Nanobody variants against a Micrococcales response regulator

A proline flanked by two arginines marks the site studied here on a response regulator from Micrococcales. Beside it lie a largely hydrophobic helix face and several loops bearing charged side chains. All structures were computed, and each change in binding reflects how a structure prediction model rated that variant's interface, with nothing measured.

The target sequence was: MRRHALRSAVVIEDDDGIRALISAVLERAGLSVIEAANGHDGIEAVHGSDPEIVTVDIRMPGIDGFETTRRIREISDAVVIVLSARAADADEVESLRAGADVYVQKPFRPRELGALIDERLRERA

The starting nanobody was: QVQLQESGGGLVQPGGSLRLSCAASGFTISNYLMSWVRQAPGEGREWVSTIDLLEDDTYYADSVEGRFTIARDNVKNTLYLLMDSLKSDDTAVYYCARLDWGDDGAVFTYWGQGTQVTVSS

The predicted pose of the binder on its target:
Amino acid sequence: MRRHALRSAVVIEDDDGIRALISAVLERAGLSVIEAANGHDGIEAVHGSDPEIVTVDIRMPGIDGFETTRRIREISDAVVIVLSARAADADEVESLRAGADVYVQKPFRPRELGALIDERLRERA
Amino acid sequence: QVQLQESGGGLVQPGGSLRLSCAASGFTISNYLMSWVRQAPGEGREWVSTIDLLEDDTYYADSVEGRFTIARDNVKNTLYLLMDSLKSDDTAVYYCARLDWGDDGAVFTYWGQGTQVTVSS
């Protein structure tokens, strides 16, 4: 009954449609989702909700996903998943140095993203 | 060379049904996440539904779940949106879109020209 009552997530993505899709994936995985359209709002949402999962798109106007990740890691132990469209070793390295737990390359498969999230939560619990 | 062409929109009464089609050319739709997105007059875009690459796994916005069904025909290279129990809030231009991963992350890179759905009493 209460299996997922404490599981929440923040989705940080500037594209309205992509943000909604990622939210639907996370909700199907049993998470309660808070959406943010930019890094600053995302950081505030993390502070205010203390989520278990944060997804961060790497490229956003304003502060980018790497800087967003660094700031989130300063205030949270959440599982931080950085989403990237490029298979660039430098982006993976920078994501991990910023404090990301997972770096996901394109194309992500919605079902696989959900399973990855569940696995990471179990590992960090 | 990548092209998406929507059709099947029209005027329907509340409670009615429509089937939208999106003919794709220049790529194979089963290799991409394909989506429907809609835009009501004076509003921003609203994501409606996405179908996954494998096993035809499907996702829906809360506002349409249980009423709309996304489907694809890989032989015809065509995406569908089956809309049931239409409401006035469903009035919008409906776009077929391909989700790509570019330098800026995930984006809907290719769009059709849209098909108008109007639900009026």

Residues are numbered sequentially along each chain, without an antibody numbering scheme. Every swap was made in the nanobody, and each mutant was compared with the parent, meaning the best design up to that point.

The first mutant carried Ala106→Pro in CDR3, where alanine rested against target Ile18. Predicted binding was essentially unchanged. Proline kept that contact and reached target Phe108, while binder Asp57 lost a salt bridge to target Arg28, so gain and loss may have cancelled. The swap was not kept.

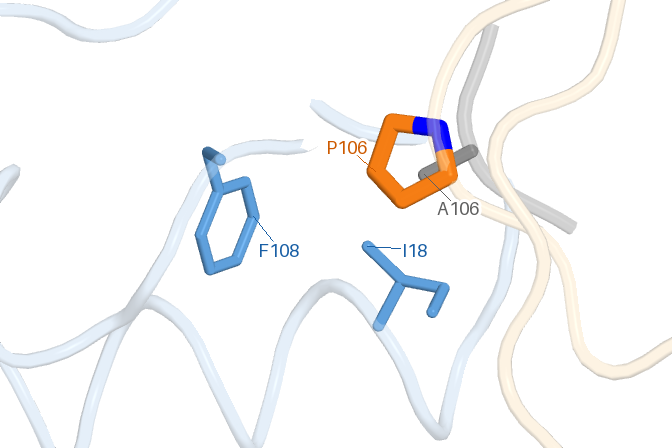
Ala106→Pro beside target Ile18 and Phe108, with the old side chain gray, the new one orange and target residues blue. The close-ups each come from a single predicted structure, whose polar contacts are dashed; the text goes by what most predictions agree on, which may be fewer bonds.

Leu53→Val in CDR2 was paired with Val107→Thr in CDR3. The leucine lay against target Arg109, and the valine grazed target Ile18. This mutant scored level with the parent and was set aside. Val53 still met Arg109, and Thr107 only brushed target Asp15 and Ile18, leaving the interface much as before.

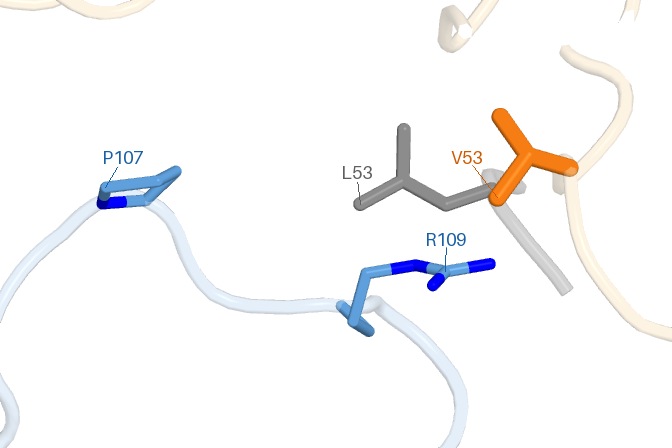
Leu53→Val near target Pro107 and Arg109.

Thr58→Leu and Tyr59→Leu altered neighbors in CDR2. Thr58 made a backbone hydrogen bond to target Arg28, while Tyr59 covered target Leu21, Ala24, Val25, Arg28 and Pro110 and hydrogen-bonded to the Arg111 backbone. The pair was predicted to weaken binding. No reliable pose emerged, and the cost could not be assigned to either swap.

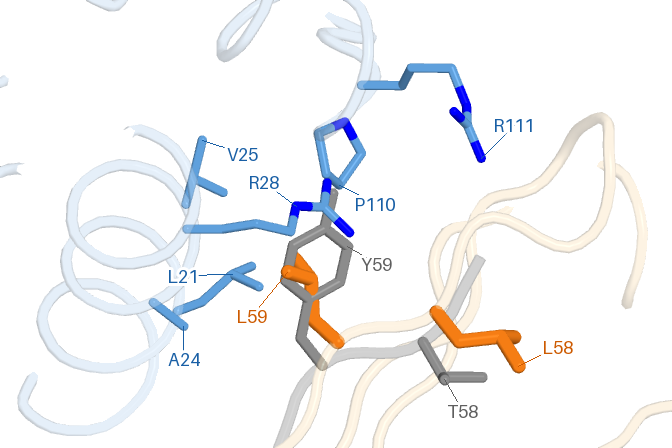
Thr58→Leu and Tyr59→Leu with target Leu21, Ala24, Val25, Arg28, Pro110 and Arg111.

Leu33→Tyr in CDR1 and Ala106→Phe in CDR3 replaced residues touching target Pro110 and Ile18, respectively. Predicted binding was weaker, and the nanobody's placement became uncertain. One or both aromatic rings may have been too bulky for the available space.

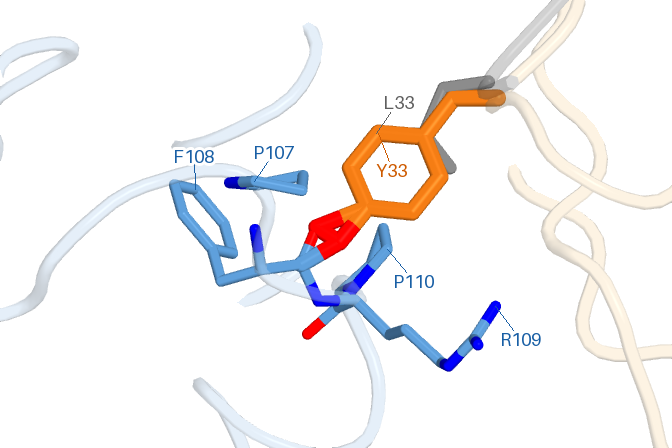
Leu33→Tyr beside target Pro107, Phe108, Arg109 and Pro110.

Next came Thr50→Met in CDR2 with Asp103→Glu in CDR3. The threonine sat against target Leu21, and the aspartate formed a salt bridge with target Arg86. The mutant scored below the parent. Its contacts could not be assigned with confidence, but charge was conserved, so the added length of either side chain was a plausible cause.

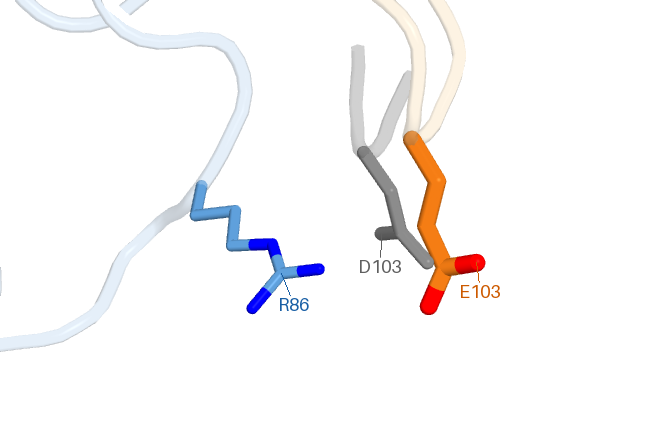
Asp103→Glu with target Arg86.

Leu53→Val was then made alone, shortening the side chain that leaned on target Arg109. It was predicted to leave binding about the same. Valine now scarcely reached the arginine, suggesting that this contact contributed little, and the parent kept its leucine.

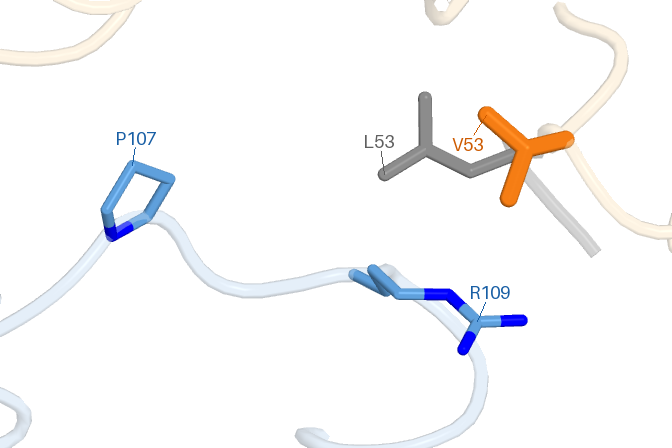
Leu53→Val alongside target Pro107 and Arg109.

Leu99→Asp changed a CDR3 residue packed against target Ile18. The swap was predicted to diminish binding sharply. There was no dependable pose to inspect, but a carboxylate beside a hydrophobic patch would probably shed water without finding a compensating partner.

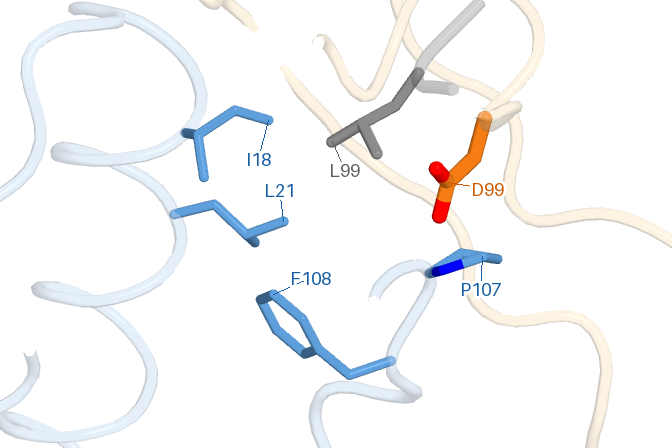
Leu99→Asp among target Ile18, Leu21, Pro107 and Phe108.

Asp52→Lys reversed a charge in CDR2, where aspartate lightly touched target Arg109, Pro110 and Arg111. The mutant was predicted to bind far more weakly and could not be placed with confidence. Repulsion between lysine and the two arginines was the likely reason. The starting design remained the parent.

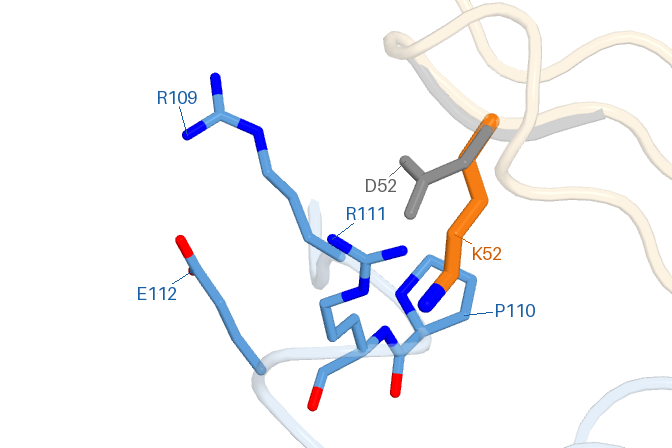
Asp52→Lys, laid onto the parent's pose, with target Arg109, Pro110, Arg111 and Glu112.

Glu55→Asp in CDR2 was combined with Thr109→Tyr in CDR3. The glutamate formed a salt bridge with target Arg111, whereas the threonine had no consistent contact. Predicted binding was much stronger, and this mutant became the parent. Asp55 bridged both target Arg109 and Arg111, and Tyr109 lay against target Asp15 and hydrogen-bonded to it. Binder Asp52 gained a hydrogen bond to the Arg111 backbone, although binder Asp103 and Phe108 stopped packing against target Arg86 and Gly17, respectively. The shorter acid may have fitted the arginine pair better, and the tyrosine may have added an anchor, but their contributions were not separated.

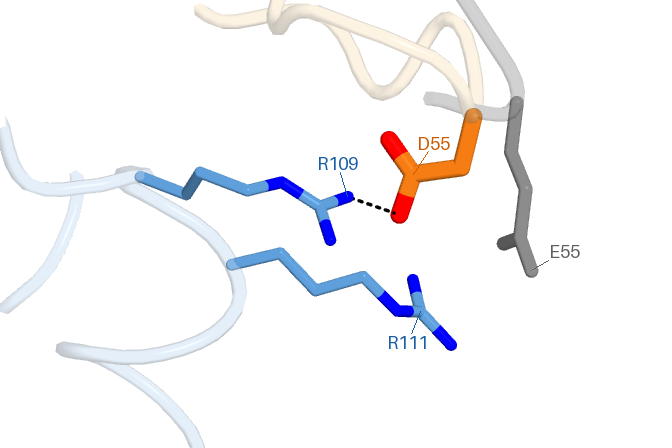
Glu55→Asp with target Arg109 and Arg111.

Leu99→Ile returned to the CDR3 position facing target Ile18. It was predicted to boost binding and was carried forward. Isoleucine touched the same residue, so the contacts did not explain the gain. Together with the aspartate mutant, it suggested a preference for a hydrophobic side chain, with shape also mattering.

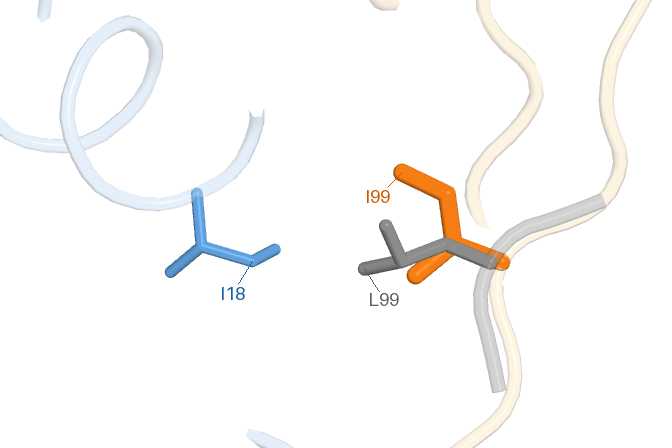
Leu99→Ile beside target Ile18.

Gly105→Ile added a side chain in CDR3, where glycine made a backbone hydrogen bond to target Lys106. The mutant scored far below the parent. Isoleucine lay against target Arg59 and the hydrogen bond was gone, as was the packing of binder Leu53 on target Arg109 and binder Val107 on target Asp15. The loop probably depended on glycine's small size or backbone freedom.

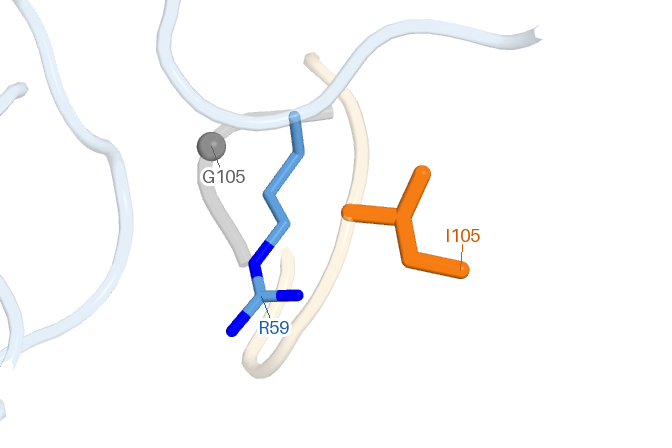
Gly105→Ile near target Arg59, with the parent laid onto the mutant's pose.

Asp52→Tyr and Trp101→Asp were made together. In this parent, Asp52 formed a salt bridge with target Arg109 and touched Pro110, while Trp101 in CDR3 spread across target Ile18, Lys106, Pro107 and Phe108. The combination was predicted to diminish binding. Tyr52 packed against Arg109 and Pro110 without the charge pairing, and Asp101 kept only Lys106, forming a salt bridge with it. That new bridge apparently did not repay the combined losses.

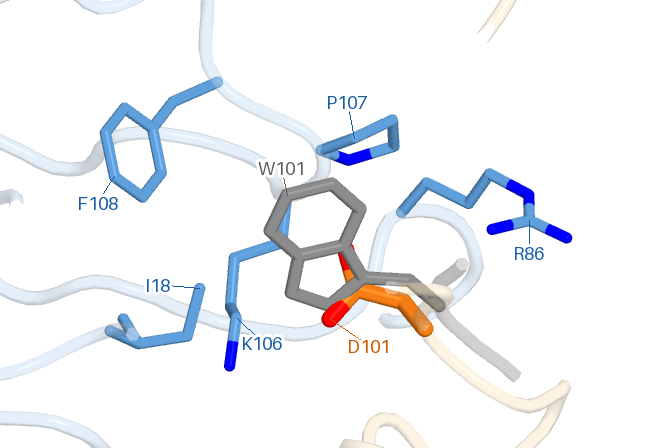
Trp101→Asp among target Ile18, Arg86, Lys106, Pro107 and Phe108.

Asp104→Phe replaced a CDR3 residue that just skimmed target Arg59 and Ala85. Predicted binding was much weaker. Phenylalanine hardly met Arg59, and binder Leu53 gained a backbone hydrogen bond to target Arg109, so the contacts offered little explanation. The aspartate may have supported the loop's shape or complemented nearby positive charge.

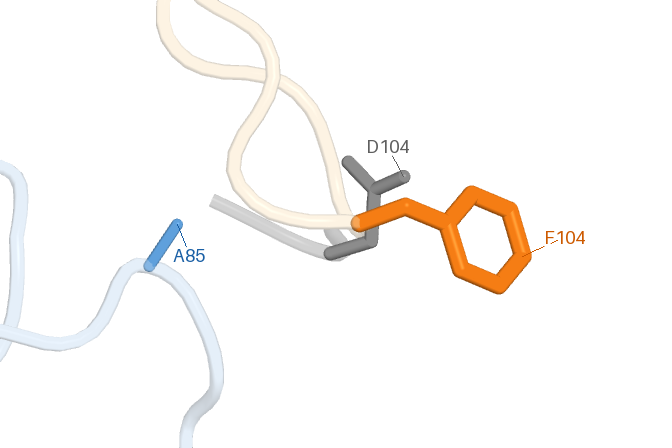
Asp104→Phe near target Ala85.

Tyr59→Val removed the ring lying over target Leu21, Ala24, Val25, Arg28 and Pro110. The mutant was predicted to bind about as tightly as the parent and was not adopted. Valine retained Leu21 and Ala24, binder Asp57 gained a hydrogen bond to the target Arg111 backbone, and binder Leu53 slipped off target Arg109. A smaller hydrophobic contact seemed sufficient here, perhaps helped by the new bond.

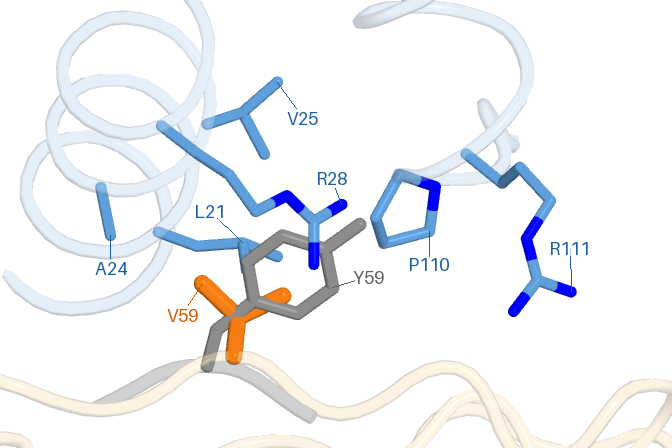
Tyr59→Val with target Leu21, Ala24, Val25, Arg28, Pro110 and Arg111.

Leu53→Phe and Tyr109→Asn changed the residues that met target Arg109 and Asp15, respectively. Together they were predicted to weaken binding greatly. Phe53 still lay on the arginine, but Asn109 had no lasting contact. Binder Trp101 and Val107 lost their packing on target Ile18, and Val107 also left Asp15, while binder Asp55, Asp104 and Ala106 gained contacts. Asparagine may have been too short to hold CDR3 in place, although a cost from phenylalanine could not be excluded.

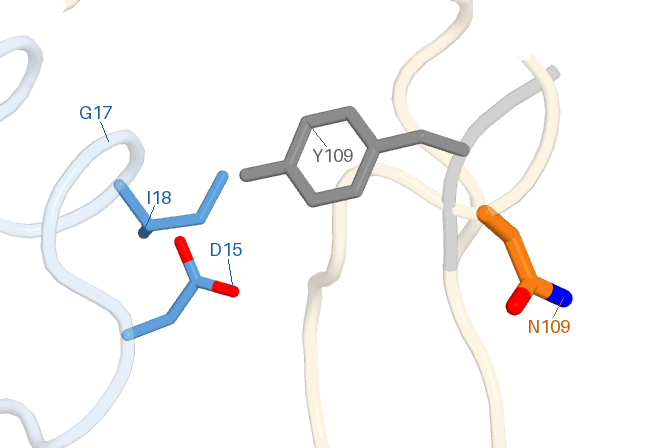
Tyr109→Asn near target Asp15, Gly17 and Ile18.

Leu53→Val was repeated in the current parent, where leucine still rested on target Arg109. Predicted binding hardly moved, and leucine stayed. Valine preserved the contact while binder Asp57 lost its packing on target Arg111, again suggesting that either aliphatic residue would serve.

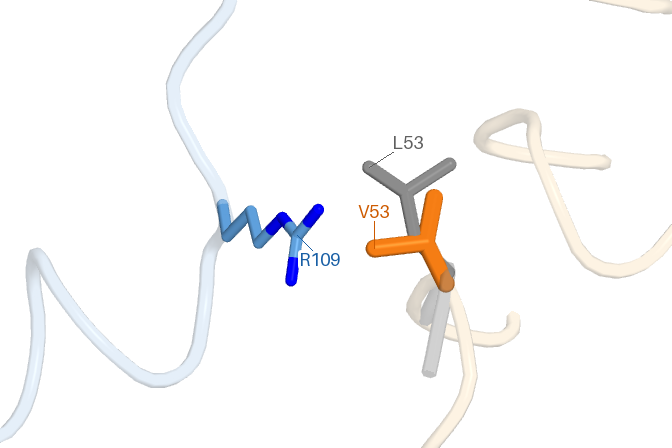
Leu53→Val beside target Arg109.

Gly105→Leu revisited the glycine whose backbone bonded to target Lys106. This mutant was predicted to bind more weakly. Leucine lacked that bond and only grazed target Arg59. The penalty was smaller than with isoleucine, possibly because leucine branches farther from the backbone and constrains it less.

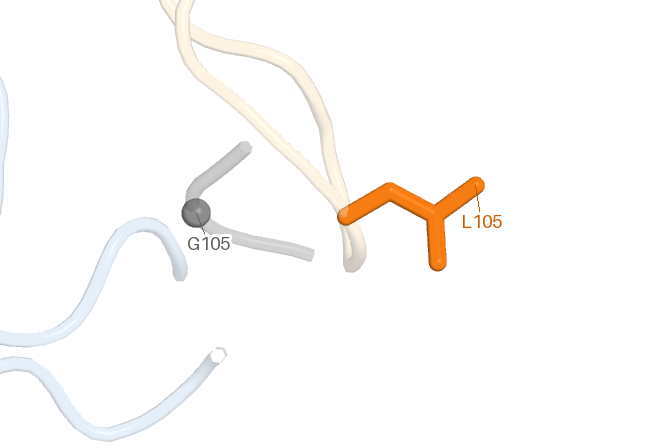
Gly105→Leu, with the parent laid onto the mutant's pose and no target residue close enough to draw.

Leu33→Met altered the CDR1 residue resting on target Pro110. The swap was predicted to strengthen binding and was kept. Methionine reached target Leu21 as well as Pro110, and binder Asp56 gained a backbone hydrogen bond to target Arg111, although binder Ile99 and Val107 lost their packing on target Ile18 and Asp15, respectively. The flexible, unbranched chain probably spanned the two hydrophobic residues more easily than leucine or a rigid ring could.

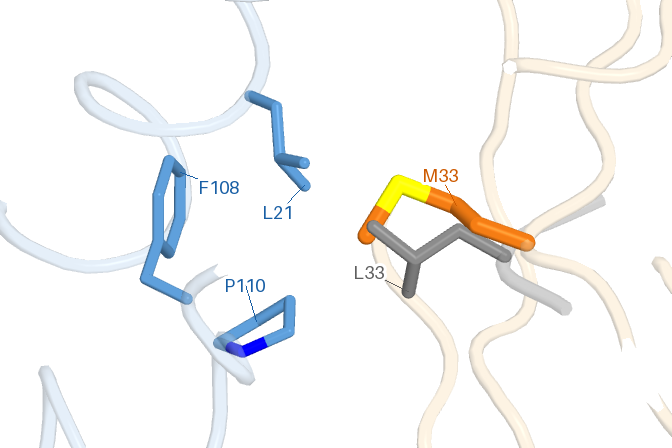
Leu33→Met with target Leu21, Phe108 and Pro110.

The best design overall combined Leu33→Met, Glu55→Asp, Leu99→Ile and Thr109→Tyr. It had a confidently modelled interface and was predicted to bind far more tightly than the start. Its sequence was: QVQLQESGGGLVQPGGSLRLSCAASGFTISNYMMSWVRQAPGEGREWVSTIDLLDDDTYYADSVEGRFTIARDNVKNTLYLLMDSLKSDDTAVYYCARIDWGDDGAVFYYWGQGTQVTVSS

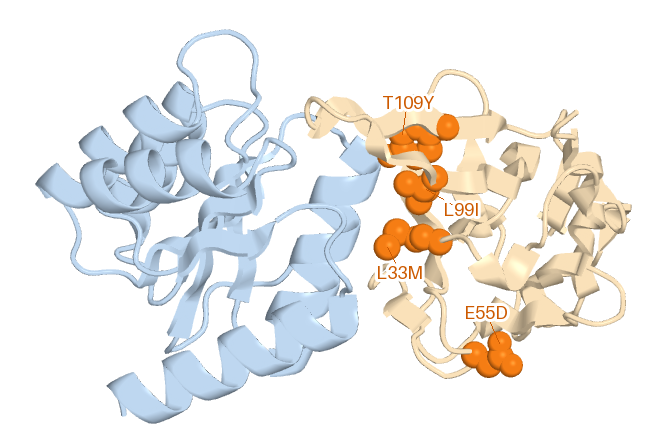
The final complex, with the target pale blue, the binder pale orange and side chains that differ from the start shown as orange spheres.

Overall, the predictions favored a hydrophobic center with polar contacts around it. Binder Met33, framework Trp47, Thr50 and Tyr59 gathered around target Leu21, with Met33 and Tyr59 extending to Pro110, while binder Trp101 covered target Ile18 and the Lys106 to Phe108 loop. An acidic CDR2 suited target Arg109 and Arg111, with binder Asp56 and Asp57 supplying the final salt bridges to Arg111. Binder Asp55 and Tyr109 were favored as a pair, the tyrosine reaching target Asp15. Isoleucine was preferred at binder position 99, and positions 53 and 59 tolerated valine.

The predictions disfavored a positive charge at binder position 52, an acid at 99, and bulky hydrophobic replacements for Asp104 or Gly105. They also argued against giving up Trp101 or Tyr109, or adding rings at 33 and 106, although that evidence came only from double mutants.